Side-chain swaps in a minibinder against a bacterial YdhG-like protein

The target is a bacterial YdhG-like domain-containing protein, possibly a single domain of it, and the binder is a 94-residue miniprotein.

Target sequence: MNANPDSVVEQVFTSYPVGIREPLLELRALIIEVAAATEGVGPLTETLKWGQPSYLTEQSKSGTTVRIDQFDEGHVAVLVNCQTTLIETARIAFPDLTYSKSRAIVLPTSDELPRDELGLFIAMALTYKLRK

Starting binder: GSYDLERIRDAARAFFGERFGLEDSVVDELFDLALRENPDVDTLQSFRDLLEDILAHFLRHLSEGEREAYFANDDAFEEAQYEFFDFVMAELAR

Backbone model:
Amino acid sequence: MNANPDSVVEQVFTSYPVGIREPLLELRALIIEVAAATEGVGPLTETLKWGQPSYLTEQSKSGTTVRIDQFDEGHVAVLVNCQTTLIETARIAFPDLTYSKSRAIVLPTSDELPRDELGLFIAMALTYKLRK
Amino acid sequence: GSYDLERIRDAARAFFGERFGLEDSVVDELFDLALRENPDVDTLQSFRDLLEDILAHFLRHLSEGEREAYFANDDAFEEAQYEFFDFVMAELAR
Repeated sequence: MNANPDSVVEQVFTSYPVGIREPLLELRALIIEVAAATEGVGPLTETLKWGQPSYLTEQSKSGTTVRIDQFDEGHVAVLVNCQTTLIETARIAFPDLTYSKSRAIVLPTSDELPRDELGLFIAMALTYKLRK
Repeated sequence: GSYDLERIRDAARAFFGERFGLEDSVVDELFDLALRENPDVDTLQSFRDLLEDILAHFLRHLSEGEREAYFANDDAFEEAQYEFFDFVMAELAR
């Protein structure tokens, strides 16, 4: 018996602790909002990659996959493929954010999300292949 | 942590040997570089980080022609990490 992909993603969100789930739902909403506001991106496909909610530009092929997940007990993350230059660019543009390796922006759940910085980062990720 | 590094190394040798024809000694070098960057592999996230860095070191030393020979398109680079992760998970389950 195969689970519906949308149902499986919703189950993953439900499985997070509440203090983690709420910021992740806010990140999901921001990703969808930025996609709608960014020319060339089009509709996103929501799926799981390695159990992580993931947002793909399958139709437009405009960008690279954006993933979100719990990072640890007090943090969430926005994750991208380490082969991109996105985190390197973000470190220069947003030096006050916290990063992990070449793949993640790490965000404390105790603070409001830095929506302006994240929106710009997400827009860069979702248009990554348009700028290459 | 709960992750058996030698079993992961063996799985990496199998994957890169089968997929790309790499000698075990080359794979060991990639593994050791990645392990230096990920010294505490004790969570699912740190395990993902280790595997991604092994692949990143492999890709870093490829010429553009070699990348084209191993990967059909840009999406194939991204999918390689998912494929490697799935392979290692399957090997660890045995």

Every structure and outcome here is computed, and no affinity has been measured.

The starting design meets the target mainly with helices 3 and 5. On helix 3, Gln45 lies against target Phe71, and Arg48 rests on target Trp50 and Gln52, hydrogen bonds to the Trp50 backbone and forms a salt bridge with target Asp69. The binder's Asp49, Glu52 and Asp53 all pair with target Arg103. Target Lys101 takes a salt bridge from that same Asp53 and a hydrogen bond from binder loop residue Asn38. Further along, binder Leu59 touches target Gln83.

On helix 5, Asp75 and Glu79 pair with target Lys129 and Lys49 respectively, and Glu78 hydrogen bonds to target Thr65. The binder's Gln81, Tyr82 and Phe85 gather around target Trp50. Each candidate is built on the best design so far, called the template, and compared with it.

Q81W is expected to leave binding about as it is. The binder's Gln81 rests on target Trp50, and the larger tryptophan keeps that contact while reaching target Asn81 and Cys82. Meanwhile, the salt bridge from binder Glu79 to target Lys49 disappears, which may offset the extra packing. The template stays the same.

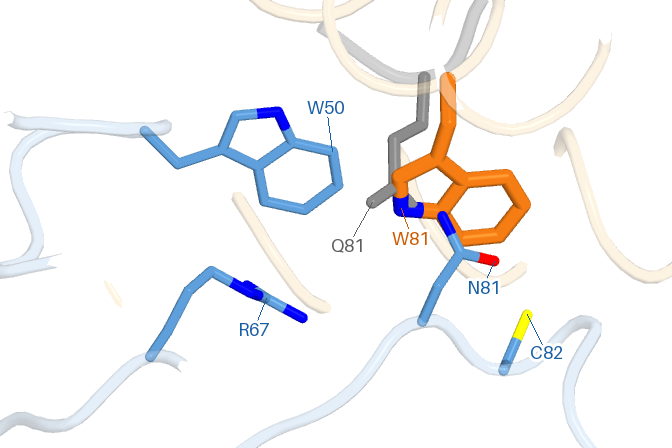
Q81W with target Trp50, Arg67, Asn81 and Cys82, showing the old side chain in gray, the new one in orange and the target's residues in blue. Dashes in these pictures mark polar contacts in a single prediction; the description keeps to bonds found in a majority of the models.

The thing to know about Q81L is that it leaves the predicted interaction with the target essentially alone. Leucine sits against target Trp50 as glutamine does. Binder Phe77 picks up target Asn81 and Cys82, and binder Glu79 again loses its salt bridge. Neither an aromatic nor an aliphatic replacement pays off here, so Gln81 stays in the template.

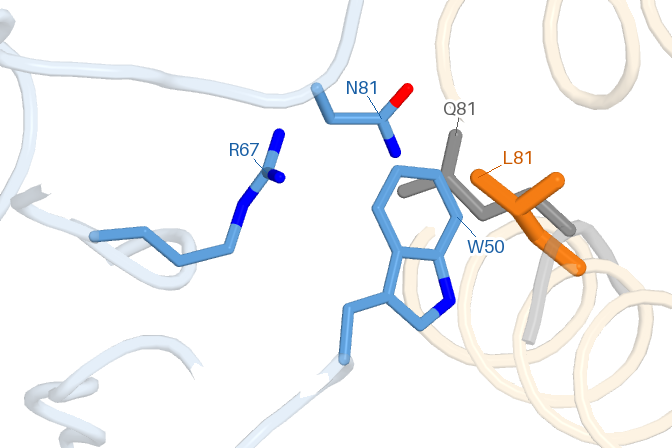
Q81L with target Trp50, Arg67 and Asn81.

Within the binder, the F85I change decreases its predicted affinity for the target. Phe85 on helix 5 lies against target Trp50, and with isoleucine there the complex can no longer be modelled reliably. A shorter, beta-branched side chain may be a poor substitute for a flat ring beside the indole, though there are no dependable new contacts to check this against. Phe85 is kept.

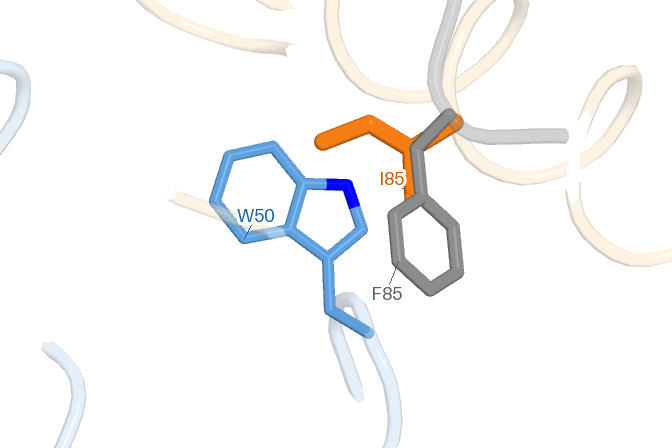
F85I with target Trp50.

My guess from the modelling is that E52Y + D53E + D75E weakens binding. In the template, Glu52 pairs with target Arg103 and hydrogen bonds to the backbone of target Cys82, Asp53 pairs with target Lys101 and Arg103, and Asp75 pairs with target Lys129. The candidate replaces one acid with a bulky ring and lengthens the other two, and it finds no convincing position on the target. The blame cannot be assigned to one swap, and none is kept.

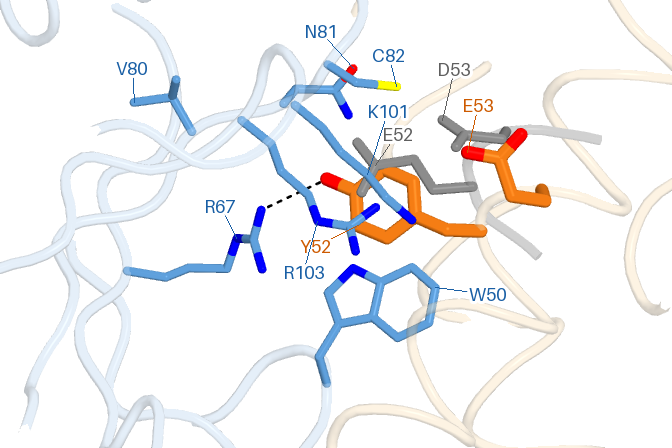
E52Y + D53E with nearby target residues, including Trp50, Cys82, Lys101 and Arg103.

Y82I is expected to make little difference to binding. Isoleucine on helix 5 touches target Lys49 and Trp50, just as tyrosine does. In this template, nonpolar bulk seems to be enough at position 82, with no need for a ring. With nothing gained, Tyr82 remains.

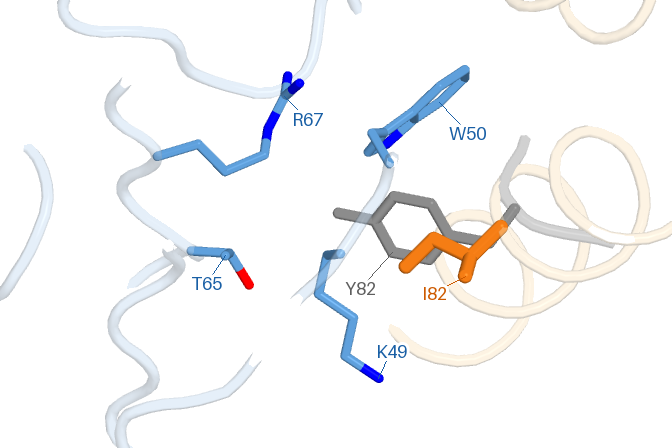
Y82I with target Lys49, Trp50, Thr65 and Arg67.

The thing to know about L59H is that it strengthens the modelled interaction with the target. Leu59 on helix 3 leans on target Gln83, whereas histidine only grazes it. The new contacts appear elsewhere: binder Leu51 meets target Trp50, and binder Tyr82 hydrogen bonds to target Thr65. The benefit may therefore come from a small adjustment in how the binder sits, although a polar ring is also a reasonable neighbour for a glutamine. This candidate becomes the template.

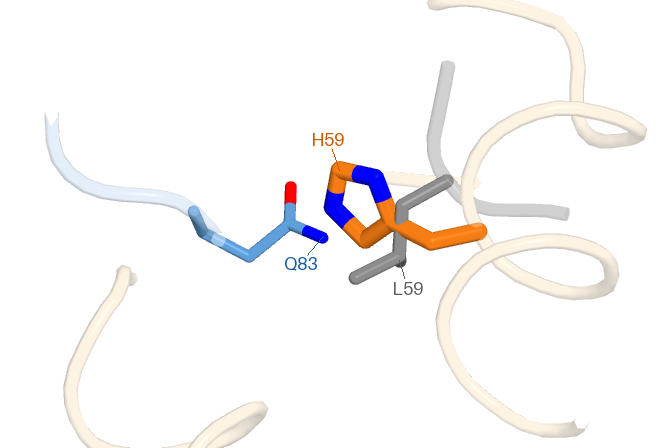
L59H with target Gln83.

Within the binder, the E52M change greatly increases its predicted affinity for the target. In the current template, Glu52 on helix 3 touches target Trp50, Cys82 and Arg103 and forms a salt bridge with the arginine. Methionine gives up the salt bridge and the cysteine contact but still lies against Trp50 and Arg103. A flexible, uncharged chain probably suits the space between an indole and an arginine's hydrocarbon stem, and it avoids the cost of stripping water from a carboxylate. Binder Asp49 and Asp53 are still there to balance the arginine's charge. Met52 joins His59 in the template.

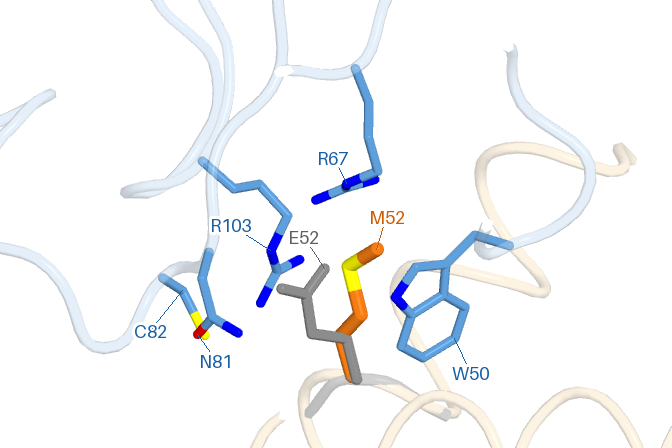
E52M with target Trp50, Arg67, Asn81, Cys82 and Arg103.

My guess, going by the prediction, is that A72P weakens binding sharply. Position 72 is in a binder loop ahead of helix 5, and neither alanine nor proline has a lasting contact with the target. The only addition is binder Gln81 touching target Trp50, so the contacts do not explain the drop. Proline restricts the backbone and might alter how the helix is presented. The swap is set aside.

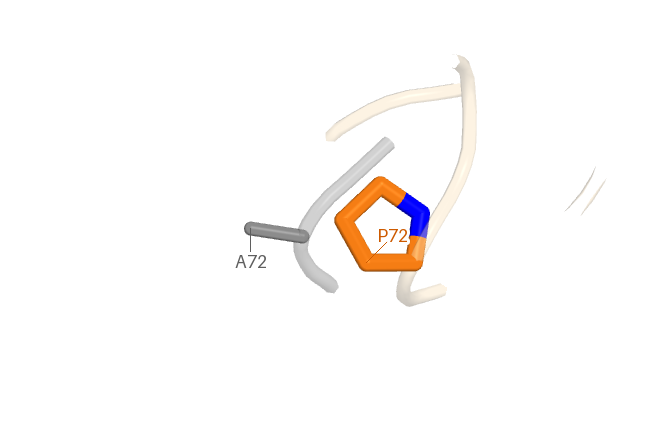
A72P, with no target residue near enough to be drawn.

E23D + A72P + F77T is expected to weaken binding considerably. The binder's loop positions 23 and 72 stay clear of the target before and after. On helix 5, Thr77 keeps the contact that Phe77 makes with target Gln83, and binder Met52 gains one with target Cys82. Again the contacts offer no clear cause, and the template is unchanged.

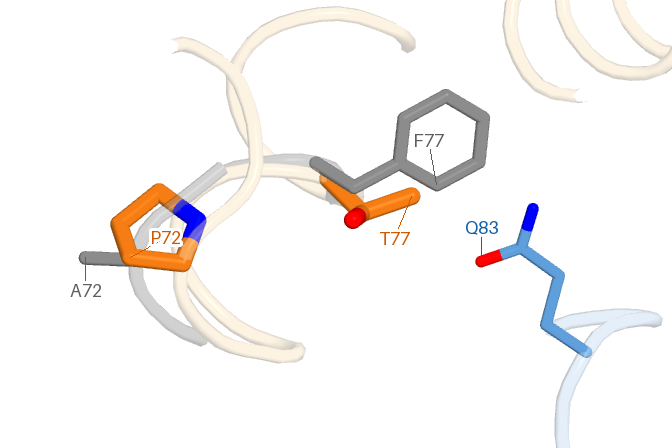
F77T + A72P with target Gln83.

The thing to know about F77T on its own is that it greatly weakens the predicted interaction with the target. In the template, Phe77 rests on target Gln83, while the threonine version yields no trustworthy model of the complex. Trading a large ring for a small, beta-branched side chain could cost packing or helix stability in these surroundings. The template keeps Phe77.

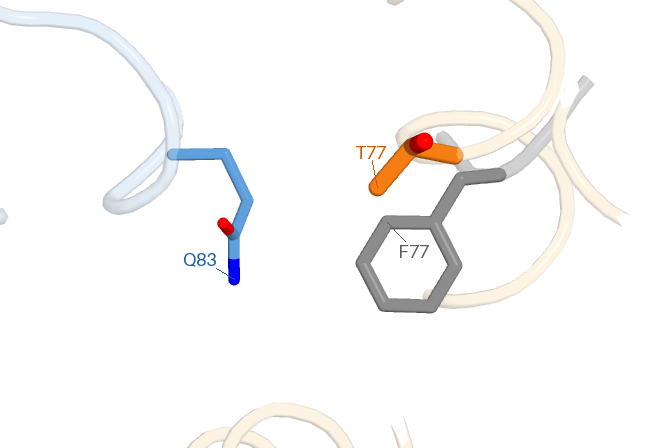
F77T with target Gln83.

Within the binder, the A72P + F77T + Q81G change increases its predicted affinity for the target. Pro72 remains away from the target, and Thr77 touches target Gln83. Gly81 loses the hydrogen bond that Gln81 makes to target Asn81 in the template, and it only brushes target Trp50. Elsewhere, binder His59 settles against target Gln83, and binder Asp74 and Glu78 both gain hydrogen bonds to target Thr64.

A72P and F77T each fare badly alone, so the effects do not simply add. Removing bulk at both 77 and 81 may let helix 5 sit closer to the target's Thr64 loop. Q81G is not tested alone, however, and the credit belongs to the set. All three swaps enter the template.

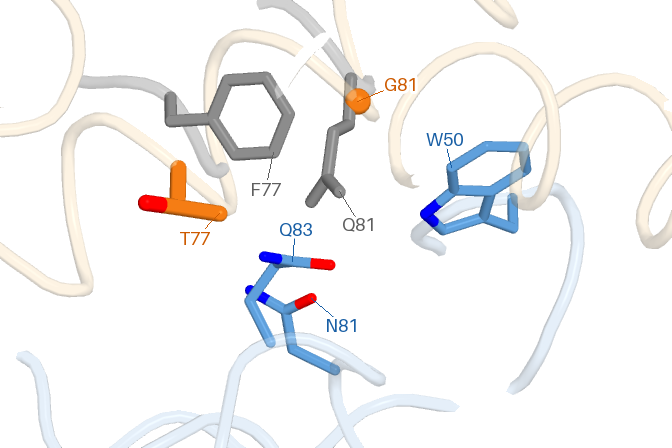
F77T + Q81G with target Trp50, Asn81 and Gln83.

My guess from the computed result is that M52I weakens binding severely. Isoleucine touches the same target residues as methionine, Trp50 and Arg103, but binder Asp49 comes off target Lys101 and binder Asp74 loses its hydrogen bond to target Thr64. Being hydrophobic is apparently not enough. The site seems to suit methionine's long, unbranched shape, and branching near the backbone may push the neighbouring contacts out of place. Met52 stays.

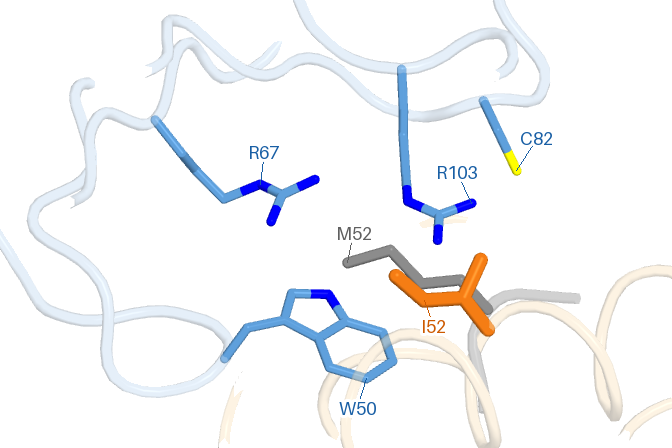
M52I with target Trp50, Arg67, Cys82 and Arg103.

Q45R + E78L + F85L is expected to weaken binding a great deal. In the template, Gln45 lies on target Phe71 and Phe85 on target Trp50. Binder Glu78 hydrogen bonds to target Thr64 and to both the side chain and backbone of Thr65, and it touches target Asn81. The candidate has no reliable bound arrangement. Leucine cannot make the glutamate's hydrogen bonds, and losing the ring at 85 echoes F85I, but the three effects cannot be separated. None is carried forward.

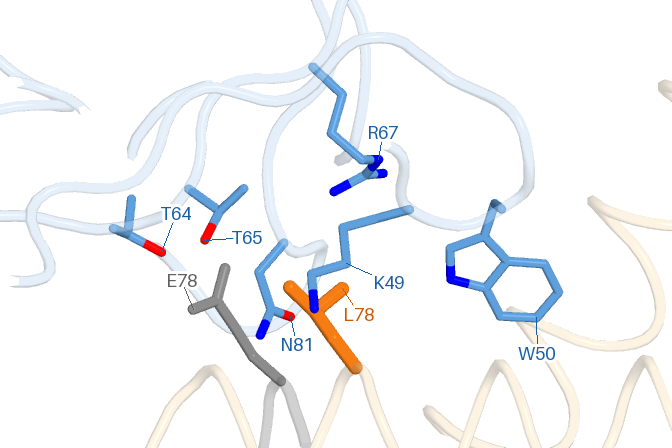
E78L with nearby target residues, including Thr64, Thr65, Arg67 and Asn81.

The thing to know about L51I is that it strongly weakens the modelled interaction with the target. Both isomers touch target Trp50 from helix 3. With isoleucine, though, binder Leu55 leaves Trp50, binder His59 no longer rests on target Gln83, and binder Asp74 loses its bond to target Thr64. Moving the branch toward the backbone seems enough to unsettle both helices at the interface. Leu51 is retained.

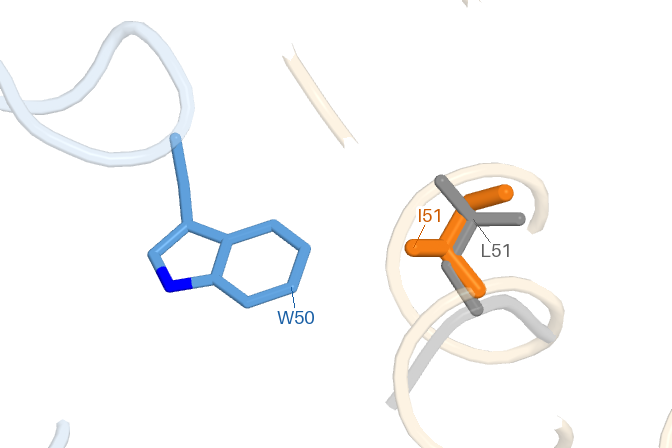
L51I with target Trp50.

Within the binder, the A56L change does not appreciably alter its predicted affinity for the target. Ala56 on helix 3 is just within reach of target Cys82 and Gln83, and leucine makes fuller contact with Gln83. There is room for the larger side chain, but laying it against a polar loop residue appears to add little. The template keeps alanine.

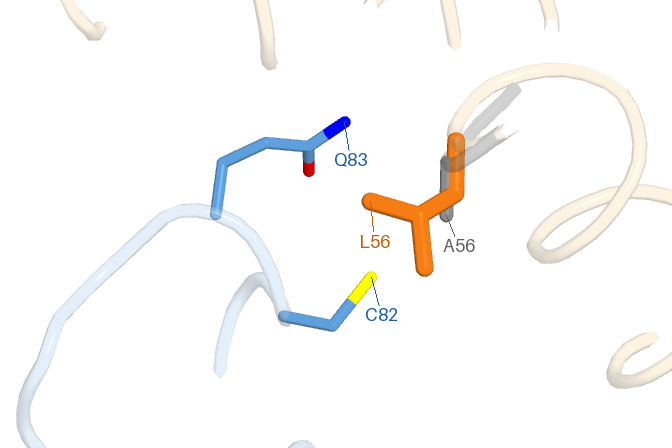
A56L with target Cys82 and Gln83.

My guess, on the strength of the model, is that D49E + D75P + E78A weakens binding substantially. Asp49 touches target Lys101 and pairs with target Arg103, while Glu49 forms salt bridges with both. Pro75 still touches target Lys129 but cannot replace the aspartate's salt bridge. Ala78 gives up the hydrogen bonds to target Thr64 and Thr65 and hardly reaches target Asn81. Binder Asn38 and Gln45 also lose their respective contacts with target Lys101 and Phe71. The lost polar contacts plausibly outweigh the new salt bridge, though no swap is isolated. The template stands.

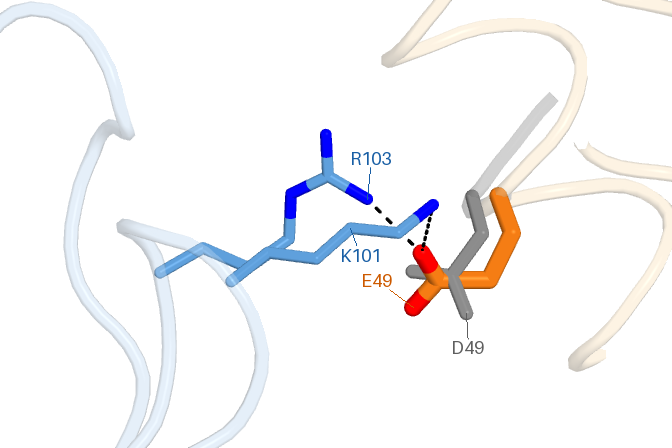
D49E with target Lys101 and Arg103.

R48I is expected to weaken binding dramatically. Isoleucine on helix 3 preserves the packing against target Trp50 and Gln52, but it can make neither the arginine's hydrogen bond to the Trp50 backbone nor its salt bridge with target Asp69. Binder Gln45 gains a hydrogen bond to target Gln52, while binder Leu55 and Asp74 lose their respective holds on target Trp50 and Thr64. The arginine's charged tip looks like an anchor that packing alone cannot replace. Arg48 stays.

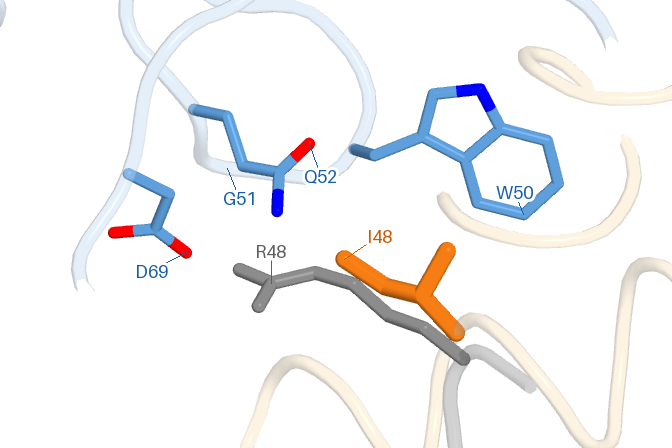
R48I with target Trp50, Gly51, Gln52 and Asp69.

The thing to know about D24P + H59F + Y82S is that it weakens the predicted interaction with the target. Position 24, on binder helix 2, has no persistent target contact either way. Phe59 still rests on target Gln83 but lacks the hydrogen bond that His59 makes to it in this template. Ser82 keeps target Lys49, exchanging tyrosine's packing on target Trp50 and hydrogen bond to target Thr65 for a bond to the Trp50 backbone.

Contacts along helix 5 shift as well. Its Glu78 leaves target Thr64 and the Thr65 backbone for target Arg67 and Asn81, its Glu79 pairs with target Lys49, and its Thr77 comes off target Gln83. The new polar pairs do not seem to repay the losses, but the cost cannot be traced to one swap. The template is unchanged.

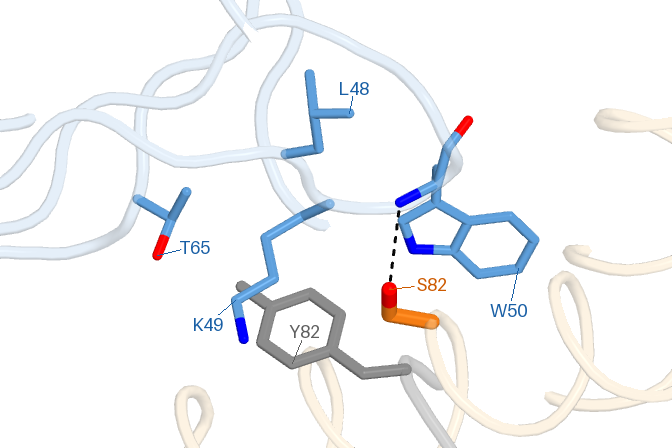
Y82S with target Leu48, Lys49, Trp50 and Thr65.

The best design overall carries E52M + L59H + A72P + F77T + Q81G. It is predicted to bind far better than the starting design, and its interface is modelled with confidence.

Final binder: GSYDLERIRDAARAFFGERFGLEDSVVDELFDLALRENPDVDTLQSFRDLLMDILAHFHRHLSEGEREAYFPNDDATEEAGYEFFDFVMAELAR

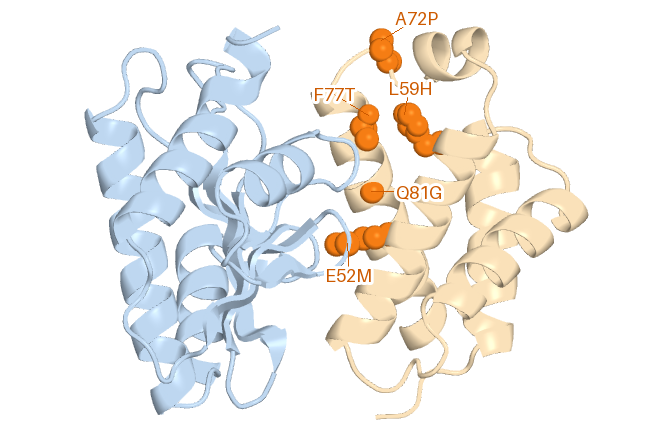
The whole final complex, with the target in pale blue, the binder in pale orange and the side chains that differ from the start as orange spheres.

The predictions favor a binder that surrounds target Trp50 with well-fitted side chains, here Arg48, Leu51, Met52, Leu55, Tyr82 and Phe85. Shape matters as well as hydrophobicity. The preferred residues are leucine at 51, flexible methionine at 52 and an aromatic ring at 85, and isoleucine fares worse at each. Position 82 accepts isoleucine in the starting design, although tyrosine later adds a hydrogen bond to target Thr65.

Around that core, the predictions favor arginine at binder position 48 to reach target Asp69 and the Trp50 backbone, and histidine at 59 beside target Gln83. The best model also sets binder Asp49 and Asp53 against target Lys101 and Arg103, binder Asp75 against target Lys129, and binder Asp74 and Glu78 against the loop holding target Thr64 and Thr65. Evidence for these acids is less direct, since those that are swapped change only in combinations.

Extra hydrophobic bulk at binder positions 56 and 81 brings no predicted gain. The models argue against removing the charged tip at 48, placing beta-branched side chains at 51, 52 or 85, and introducing Pro72 or Thr77 alone. Those last two are favored only together with Gly81.